# Fitting a nanobody to a charged helical surface

Charged side chains make an awkward landing site. They are comfortable in water, and a binder that covers them must replace that water with well-placed polar partners. This site on a helix-turn-helix transcriptional regulator mixes glutamates, lysine and arginine with nonpolar residues, so a nanobody has two kinds of chemistry to match.

Target sequence: MPIIVDIDVMLAKRKMPVGVLAEKVGITPANLAVLKNGRAKAVRFTTLEALCEVLECQPGDLLRWESADRSHTATPSAGGPHPAVPSTQPTPLES

Starting nanobody: QVQLQESGGGLVMTGGSLRLSCAVSGRTSSLVIVAWFRQAPGKEREFVSGMNIAVGSTYSADSVKDRFTISRDKTKNTVYLQMNSLKPEDTAVYYCAARLPGLGPDRRRDSDYLYWGQGTQVTVSS

Modelled complex:
């Protein structure tokens, strides 16, 4: 299950043409298309920061992860269980 | 590369109104935040009001948020500061400034603004 990229959702919410976003962020329209269509292998944190600032959103508005395996709810006790599900560590995000 | 030119300053009585203009020219397609700062004699430069010109959201210092409104004319690349109910403590040189994206969430920090105008004087008399 790949990382899901919701840049198109934010473009629609802001009524922003994709070309304007590319110019404001400082990346080519081709690179933005690769990213927004879910085909990018990476995004720089500086690019992610610029996207969030231009669109006025959080990284979680742009990127999601879903796993089919996370639908499993039962885990048998068999020697050495996984560490507990990662704690929810709320990070105060300024807006 | 980017030029900012303020205009519209002047002398006004307490309670009066004034509209400042900031004409933005040059390579403007990469600008995201345009803001107004002011500096009174002997004081530190302080944030007044700003706009994310990509989406139109605005934000203002608490001391002016009920009296000052920032707006933009997209066709003229001009940002305005409408100042109503002016007080003597609003007397200052007003600067227009702009910044690129990616410098963090603090849109009020003047050191993050790369481009500055020369300023326009606003004087509010009693």
């Amino acid at each position: 299950m790949p990382i899901i990229v919701d840049i198109d959702v934010m473009l629609a919410k802001r009524k922003m043409p994709v070309g304007v976003l590319a110019e404001k962020v400082g990346i080519t329209p081709a690179n933005l298309a690769v990213l927004k269509n879910g085909r990018a292998k990476a995004v720089r944190f500086t690019t992610l920061e610029a996207l969030c600032e231009v669109l006025e959103c959080q990284p979680g508005d742009l990127l999601r992860w879903e796993s089919a395996d996370r639908s499993h709810t039962a885990t048998p006790s068999a020697g050495g269980p996984h560490p507990a599900v990662p704690s929810t560590q709320p990070t105060p995000l300024e807006s | 590369q980017v030029q900012l030119q303020e205009s519209g300053g002047g002398l006004v009585m307490t309670g009066g109104s004034l509209r400042l203009s900031c004409a933005v020219s040059g390579r403007t397609s990469s600008l995201v935040i345009v803001a107004w700062f002011r500096q009174a004699p002997g004081k530190e430069r302080e944030f007044v009001s700003g706009m994310n010109i990509a989406v139109g959201s605005t934000y203002s210092a608490d001391s002016v948020k009920d009296r000052f409104t920032i707006s933009r004319d997209k066709t003229k690349n001009t940002v305005y500061l409408q100042m109503n109910s002016l007080k003597p403590e609003d007397t200052a040189v007003y600067y227009c400034a702009a910044r690129l994206p990616g410098l963090g969430p603090d849109r009020r920090r003047d050191s993050d603004y790369l481009y500055w105008g020369q300023g326009t004087q606003v004087t509010v008399s009693s």

The structures here are computed rather than measured, so read every effect on binding as a prediction. Numbering runs sequentially along each chain, with no antibody scheme applied.

Initially, the nanobody's CDR1 loop meets target Lys24, while CDR2 and CDR3 gather around target Glu53, Val54 and Glu56. Each design adds nanobody mutations to the best sequence so far, called the parent. Target residues are always labelled as such.

## Design 1: Ser29Gly/Ser30Thr/Asn52Leu

In CDR1, Ser29 makes a backbone hydrogen bond to target Lys24, and Ser30 grazes target Glu23 and Lys24. Asn52 in CDR2 hydrogen-bonds to target Glu56 and the backbone of target Glu53 and Val54.

The design is predicted to bind more weakly, and the parent stays. No reliable pose emerges, but a likely cost is that leucine cannot make asparagine's side-chain hydrogen bonds.

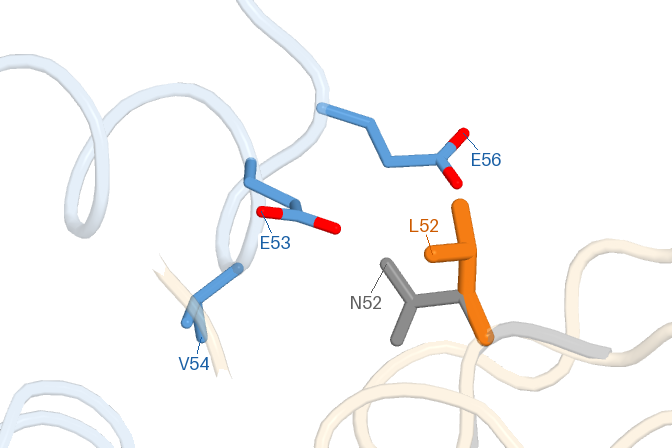
Asn52Leu overlaid on the parent's pose near target Glu53, Val54 and Glu56, with the old side chain gray, the new one orange and the target's residues blue. Only one of the repeated predictions is pictured each time, with dashes for its possible hydrogen bonds; only those that persist from model to model count as bonds in the text.

## Design 2: Val55Phe/Leu100Glu/Pro101Val

Val55 in CDR2 rests against target Arg14 and Glu56. In CDR3, Leu100 has no consistent partner, and Pro101 lies on target Ala50 and Val54.

Predicted binding is far stronger, making this the new parent. Phe55 keeps valine's contacts and adds target Met16 and Leu55, while neighbouring Ala54 also reaches target Met16. Val101 retains target Ala50, and Glu100 only brushes target Glu53.

Some contacts disappear: Val32 leaves target Lys24, and hydrogen bonds from Asn52 to target Glu53 and from Gly104 to target Glu49 are lost. The broad ring probably more than compensates by covering nonpolar surface that valine cannot reach, though the three mutations share the credit.

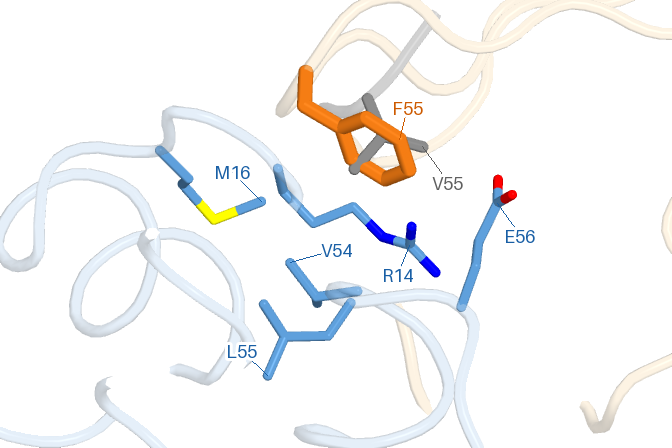
Val55Phe beside target Arg14, Met16, Val54, Leu55 and Glu56.

## Design 3: Leu31Met/Gly104Ser/Arg107Lys

Leu31 bonds through its backbone to target Lys24. In CDR3, Gly104 skims target Glu53, and Arg107 forms a salt bridge with target Glu56.

This is a much poorer predicted binder, with no dependable placement, and is dropped. Lysine keeps the charge, but may lack the reach and hydrogen-bond geometry of arginine's flat guanidinium group.

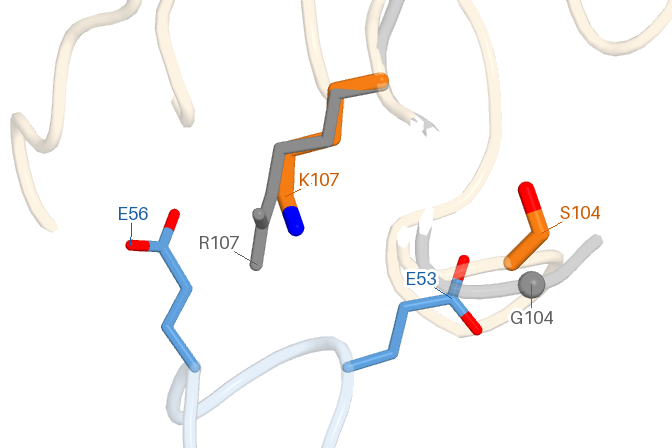
Arg107Lys and Gly104Ser overlaid on the parent's pose near target Glu53 and Glu56.

## Design 4: Tyr59Trp/Arg99Phe/Val101Thr

Tyr59 in CDR2 lightly contacts target Glu56, Arg99 in CDR3 pairs with target Glu53, and Val101 sits on target Ala50.

The design scores far below the parent, and its pose is uncertain. Phenylalanine cannot form the salt bridge, and threonine brings a hydroxyl to a nonpolar contact. Either could contribute.

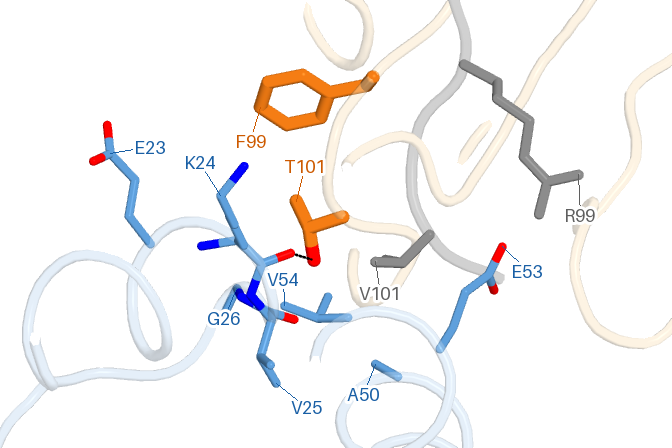
Val101Thr and Arg99Phe near target Lys24, Ala50, Glu53 and Val54.

## Design 5: Phe55Met/Gly102Val/Leu103Gln

Phe55 spans target Arg14, Met16, Leu55 and Glu56. The Gly102 backbone hydrogen-bonds to target Glu53, which Leu103 just reaches.

Predicted binding is much weaker, and the parent is kept. No firm pose shows why, but flexible methionine may be a poor substitute for a flat ring, and valine may restrict a backbone that needs glycine's freedom.

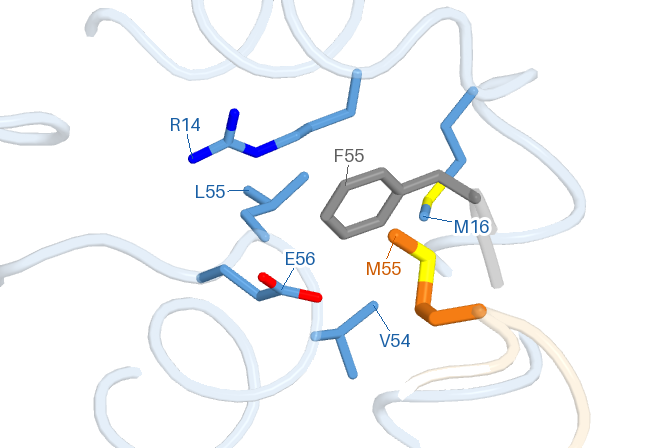
Phe55Met beside target Arg14, Met16, Leu55 and Glu56.

## Design 6: Ser29Asp/Phe55Ala/Val101Pro

Ser29 lies against target Glu23 and bonds to target Lys24. Phe55 covers the patch around target Met16, and Val101 meets target Ala50.

The result is a far poorer predicted binder that finds no convincing position. Alanine removes the ring's contact surface, while aspartate could be repelled by target Glu23. The parent stands.

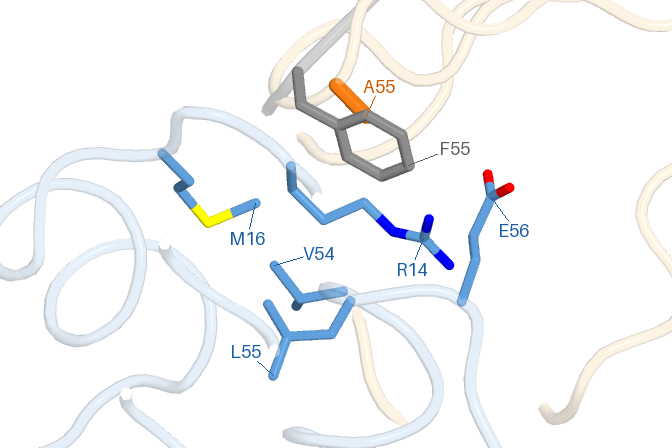
Phe55Ala overlaid on the parent's pose near target Arg14, Met16, Leu55 and Glu56.

## Design 7: Thr28Val/Arg99Trp/Gly102Ile

Thr28 in CDR1 makes a backbone hydrogen bond to target Lys24. Arg99 and Gly102 both hold target Glu53, by charge and by backbone respectively.

This combination scores far below the parent and cannot be placed reliably. Two partners of one carboxylate become bulky and hydrophobic, plausibly leaving its charge poorly satisfied.

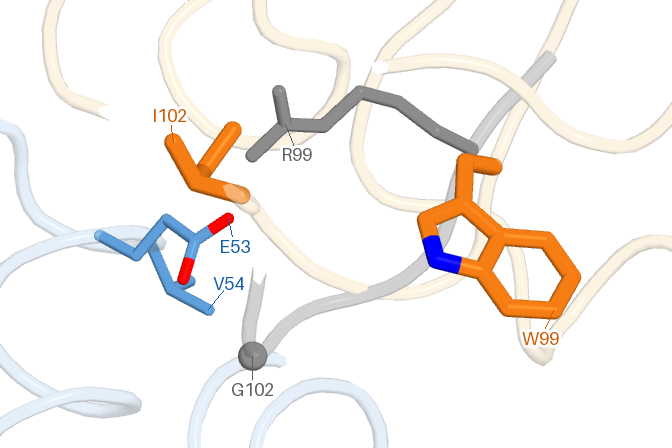
Gly102Ile and Arg99Trp overlaid on the parent's pose near target Glu53 and Val54.

## Design 8: Ser29Tyr/Ser57His/Gly102Ser

Ser29 contacts target Glu23 and Lys24, Ser57 in CDR2 hydrogen-bonds to target Glu56, and Gly102 bonds to target Glu53.

The design is predicted to bind much more weakly, with no settled pose, and is discarded. Histidine may not fit where serine's short hydroxyl does. Position 102 has now lost with valine, isoleucine and serine, suggesting a need for glycine, although other mutations accompany each.

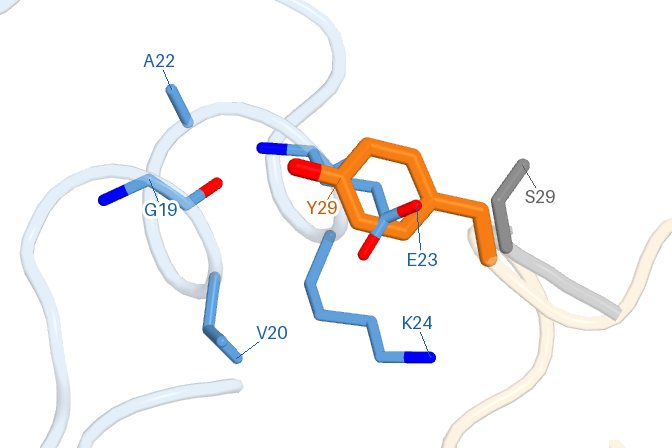
Ser29Tyr overlaid on the parent's pose near target Val20, Glu23 and Lys24.

## Design 9: Thr28Leu/Arg99Lys/Glu100Asp

Thr28 bonds to target Lys24 through its backbone. Arg99 makes the salt bridge to target Glu53, with Glu100 at the fringe of that contact.

Predicted binding falls far below the parent's, and the pose is unresolved. Both CDR3 mutations preserve charge while shortening the side chain, so geometry may matter as much as charge here.

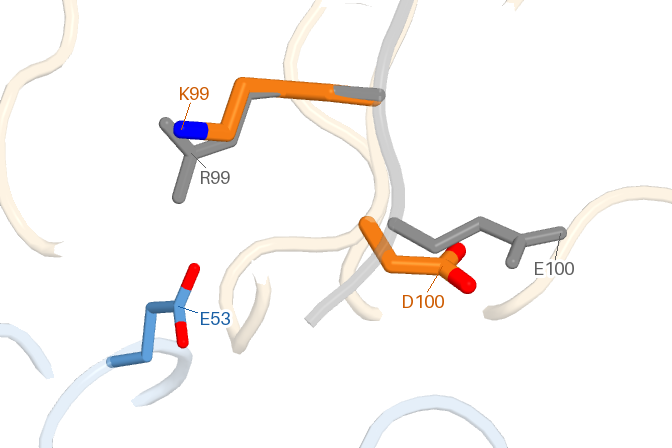
Arg99Lys and Glu100Asp overlaid on the parent's pose near target Glu53.

## Design 10: Ser29Asn/Ser57Thr/Arg107Phe

Ser29 touches target Glu23 and Lys24, while Ser57 and Arg107 converge on target Glu56.

The parent remains, as this is a much poorer predicted binder without a trustworthy pose. Phenylalanine takes away the glutamate's countercharge, and threonine's extra methyl may crowd a neighbouring hydrogen bond.

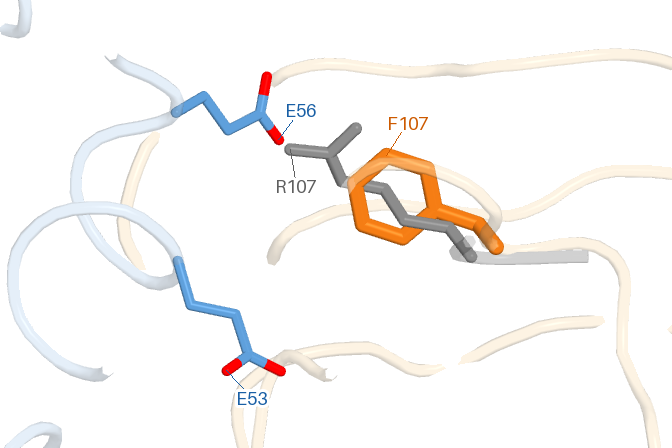
Arg107Phe overlaid on the parent's pose near target Glu53 and Glu56.

## Design 11: Thr28Gln/Leu103His/Asp112Ala

Thr28 has its backbone bond to target Lys24. In CDR3, Leu103 grazes target Glu53, and Asp112 makes no lasting contact.

The design is predicted to bind more tightly and becomes the parent. Gln28 only skims target Lys24, neither His103 nor Ala112 has a consistent partner, and Ala54 gains contact with target Lys24. These contacts do not readily explain the gain. Removing a negative charge might help near an acidic surface.

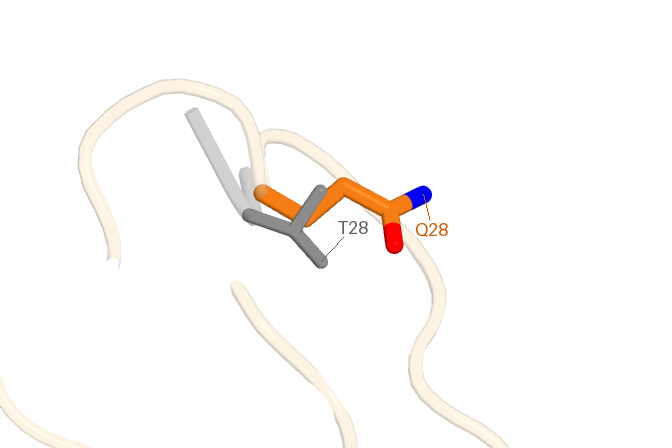
Thr28Gln, with no target residue close enough to be drawn.

## Design 12: Arg99Ser/Val101Ala/Arg107Tyr

Arg99 and Arg107 pair with target Glu53 and Glu56 respectively, and Val101 now rests on target Ala50 and Glu53.

The design scores far below the parent and yields no credible pose. Losing both salt bridges is the likeliest reason, perhaps compounded by alanine's smaller surface.

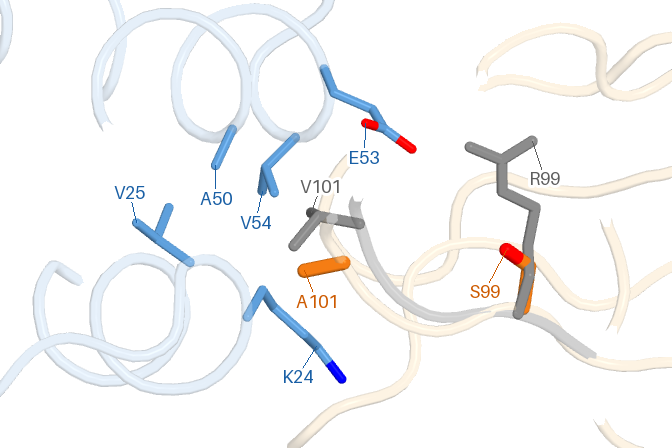
Val101Ala and Arg99Ser overlaid on the parent's pose near target Ala50, Glu53 and Val54.

## Design 13: Gln28Glu/Ser29Arg/Leu114Asp

Gln28 brushes target Lys24, and Ser29 bonds to it through the backbone. Leu114 in CDR3 has no regular contact.

Predicted binding is stronger, and all three mutations carry forward. Arg29 keeps the backbone bond and lies against target Glu23, while His103 gains a backbone hydrogen bond to target Glu53. Glu28 remains marginal, and Asp114 has no steady partner. Arg29 and Glu28 may complement the opposite charges of target Glu23 and Lys24, though neither forms a modelled salt bridge.

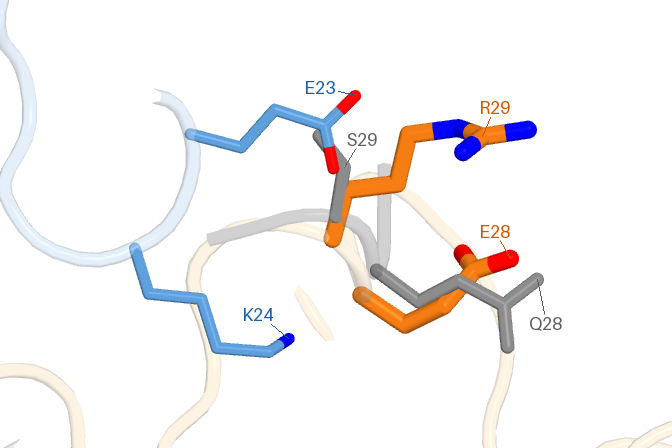
Ser29Arg and Gln28Glu beside target Glu23 and Lys24.

## Design 14: Arg29Ser/Phe55Val/Val101Pro

These mutations restore starting residues. Arg29 contacts target Glu23 and Lys24, Phe55 covers the patch around target Met16, and Val101 meets target Ala50 and Glu53.

The reverted design is a far poorer predicted binder, with an uncertain pose, and is dropped. Serine at 29 served earlier parents well, which points toward Phe55, Val101 or both as important to design 2's gain.

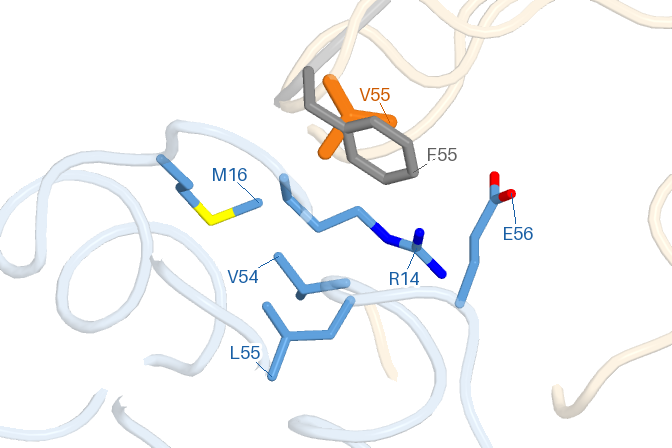
Phe55Val overlaid on the parent's pose near target Arg14, Met16, Leu55 and Glu56.

## Design 15: Leu31Glu/Phe55Tyr/Val101Tyr

Leu31 makes a backbone bond to target Lys24, Phe55 reaches target Met16 and Leu55, and Val101 sits against target Ala50 and Glu53.

Much weaker predicted binding leaves the parent in place. With no reliable pose, the cause is open: tyrosine may be too large at 101, or its hydroxyl unwelcome at 55.

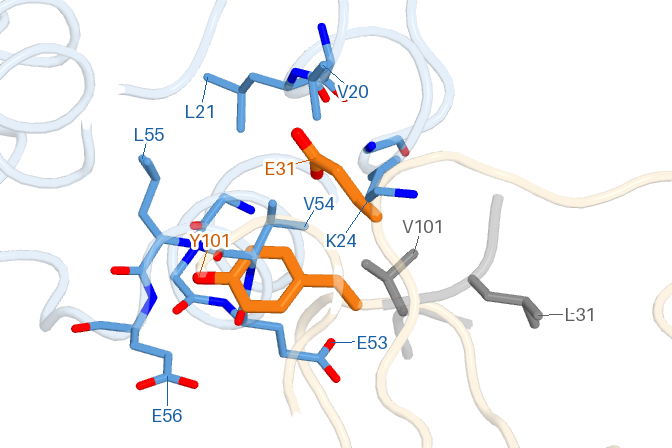
Val101Tyr and Leu31Glu overlaid on the parent's pose near target Lys24, Val25, Glu53 and Val54.

## Design 16: Ser30Gly/Val32Gln/Arg99Leu

Ser30 skims target Glu23 and Lys24, Val32 in CDR1 rests on target Val54, and Arg99 pairs with target Glu53.

This design scores far below the parent, without a dependable pose. It puts a polar group at a nonpolar contact and a nonpolar group at a salt bridge, and both mismatches could hurt.

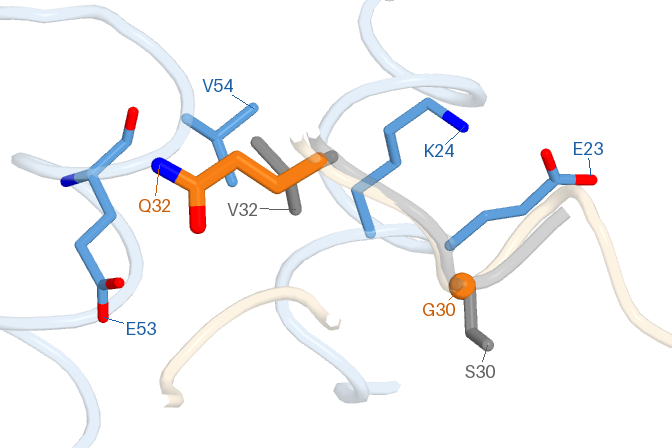
Val32Gln and Ser30Gly overlaid on the parent's pose near target Glu23, Lys24, Glu53 and Val54.

## Design 17: Asn52Lys/Phe55Ile/Gly104Ile

Asn52 hydrogen-bonds to target Glu56 and the backbone of target Val54. Phe55 spreads from target Arg14 to Leu55, and Gly104 grazes target Glu53.

The design is predicted to bind far more weakly and has no clear placement, so the parent stays. Lysine's charge suits a glutamate, but its length may preclude asparagine's compact bonding. Isoleucine also lacks the ring's breadth.

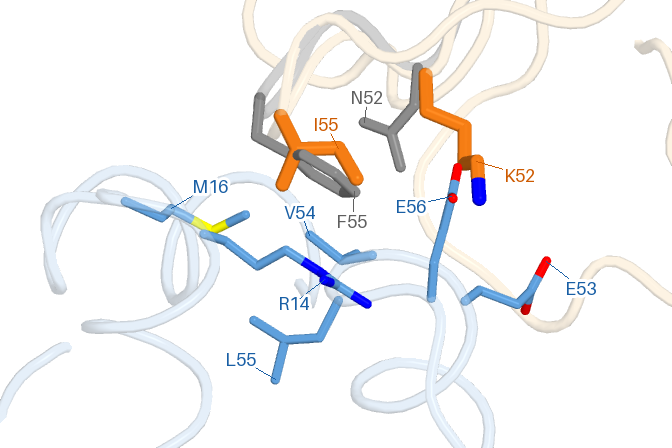
Phe55Ile and Asn52Lys overlaid on the parent's pose near target Arg14, Met16, Val54 and Glu56.

## Design 18: Phe55Gly/His103Tyr/Arg107His

Phe55 covers target Arg14, Met16, Leu55 and Glu56. The His103 backbone bonds to target Glu53, and Arg107 pairs with target Glu56.

Predicted binding is much weaker, and no convincing complex forms. Glycine presumably leaves the patch bare, while histidine, shorter and mostly neutral, is unlikely to preserve the salt bridge.

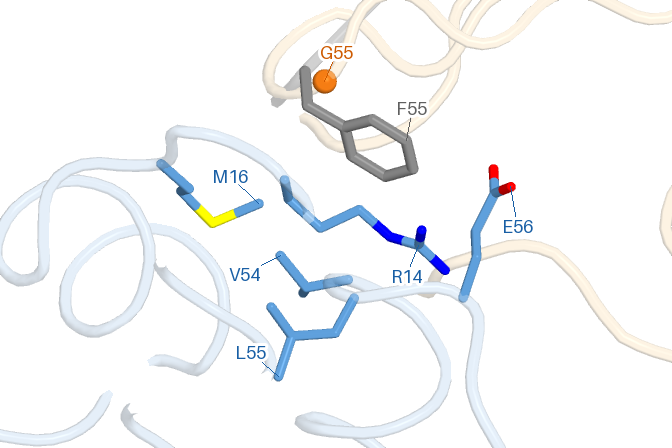
Phe55Gly overlaid on the parent's pose near target Arg14, Met16, Leu55 and Glu56.

## What this target wants

Design 13 is the overall best, combining its own mutations with those of designs 2 and 11. It is a far better predicted binder than the start, with a confidently modelled interface.

Final nanobody: QVQLQESGGGLVMTGGSLRLSCAVSGRERSLVIVAWFRQAPGKEREFVSGMNIAFGSTYSADSVKDRFTISRDKTKNTVYLQMNSLKPEDTAVYYCAAREVGHGPDRRRDSAYDYWGQGTQVTVSS

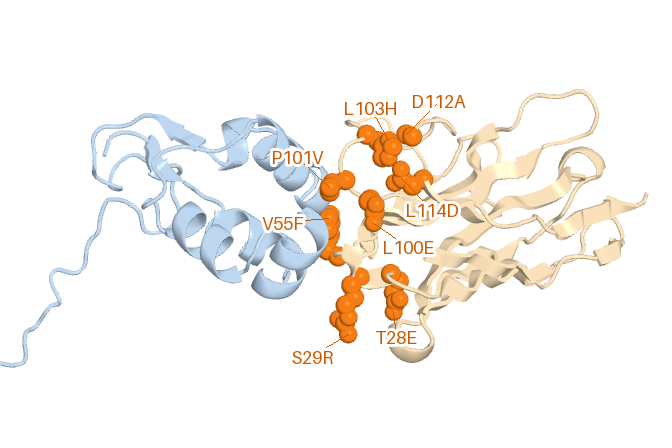
The final complex, with the target pale blue, the nanobody pale orange and side chains that differ from the start as orange spheres.

Because mutations always come in threes, individual preferences are inferences. The predictions favor surrounding both central glutamates with polar partners. Target Glu53 takes a salt bridge from Arg99 and backbone hydrogen bonds from Gly102 and His103. Target Glu56 takes a salt bridge from Arg107 and hydrogen bonds from Asn52, Ser57 and Tyr59.

Around that core, they favor phenylalanine at 55 over target Arg14, Met16 and Leu55, with small nonpolar side chains nearby: Ala54 against target Met16 and Lys24, Val32 on target Val54, and Val101 on target Ala50. CDR1 holds target Lys24 through the backbones of Arg29 and Leu31, and can accommodate charged residues at 28 and 29.

The predictions argue against replacing Arg99 or Arg107, even with lysine, adding a side chain at 102 or 104, enlarging Asn52 or Ser57, or giving up Phe55. Peripheral positions such as 28, 112 and 114 appear to offer more room for change.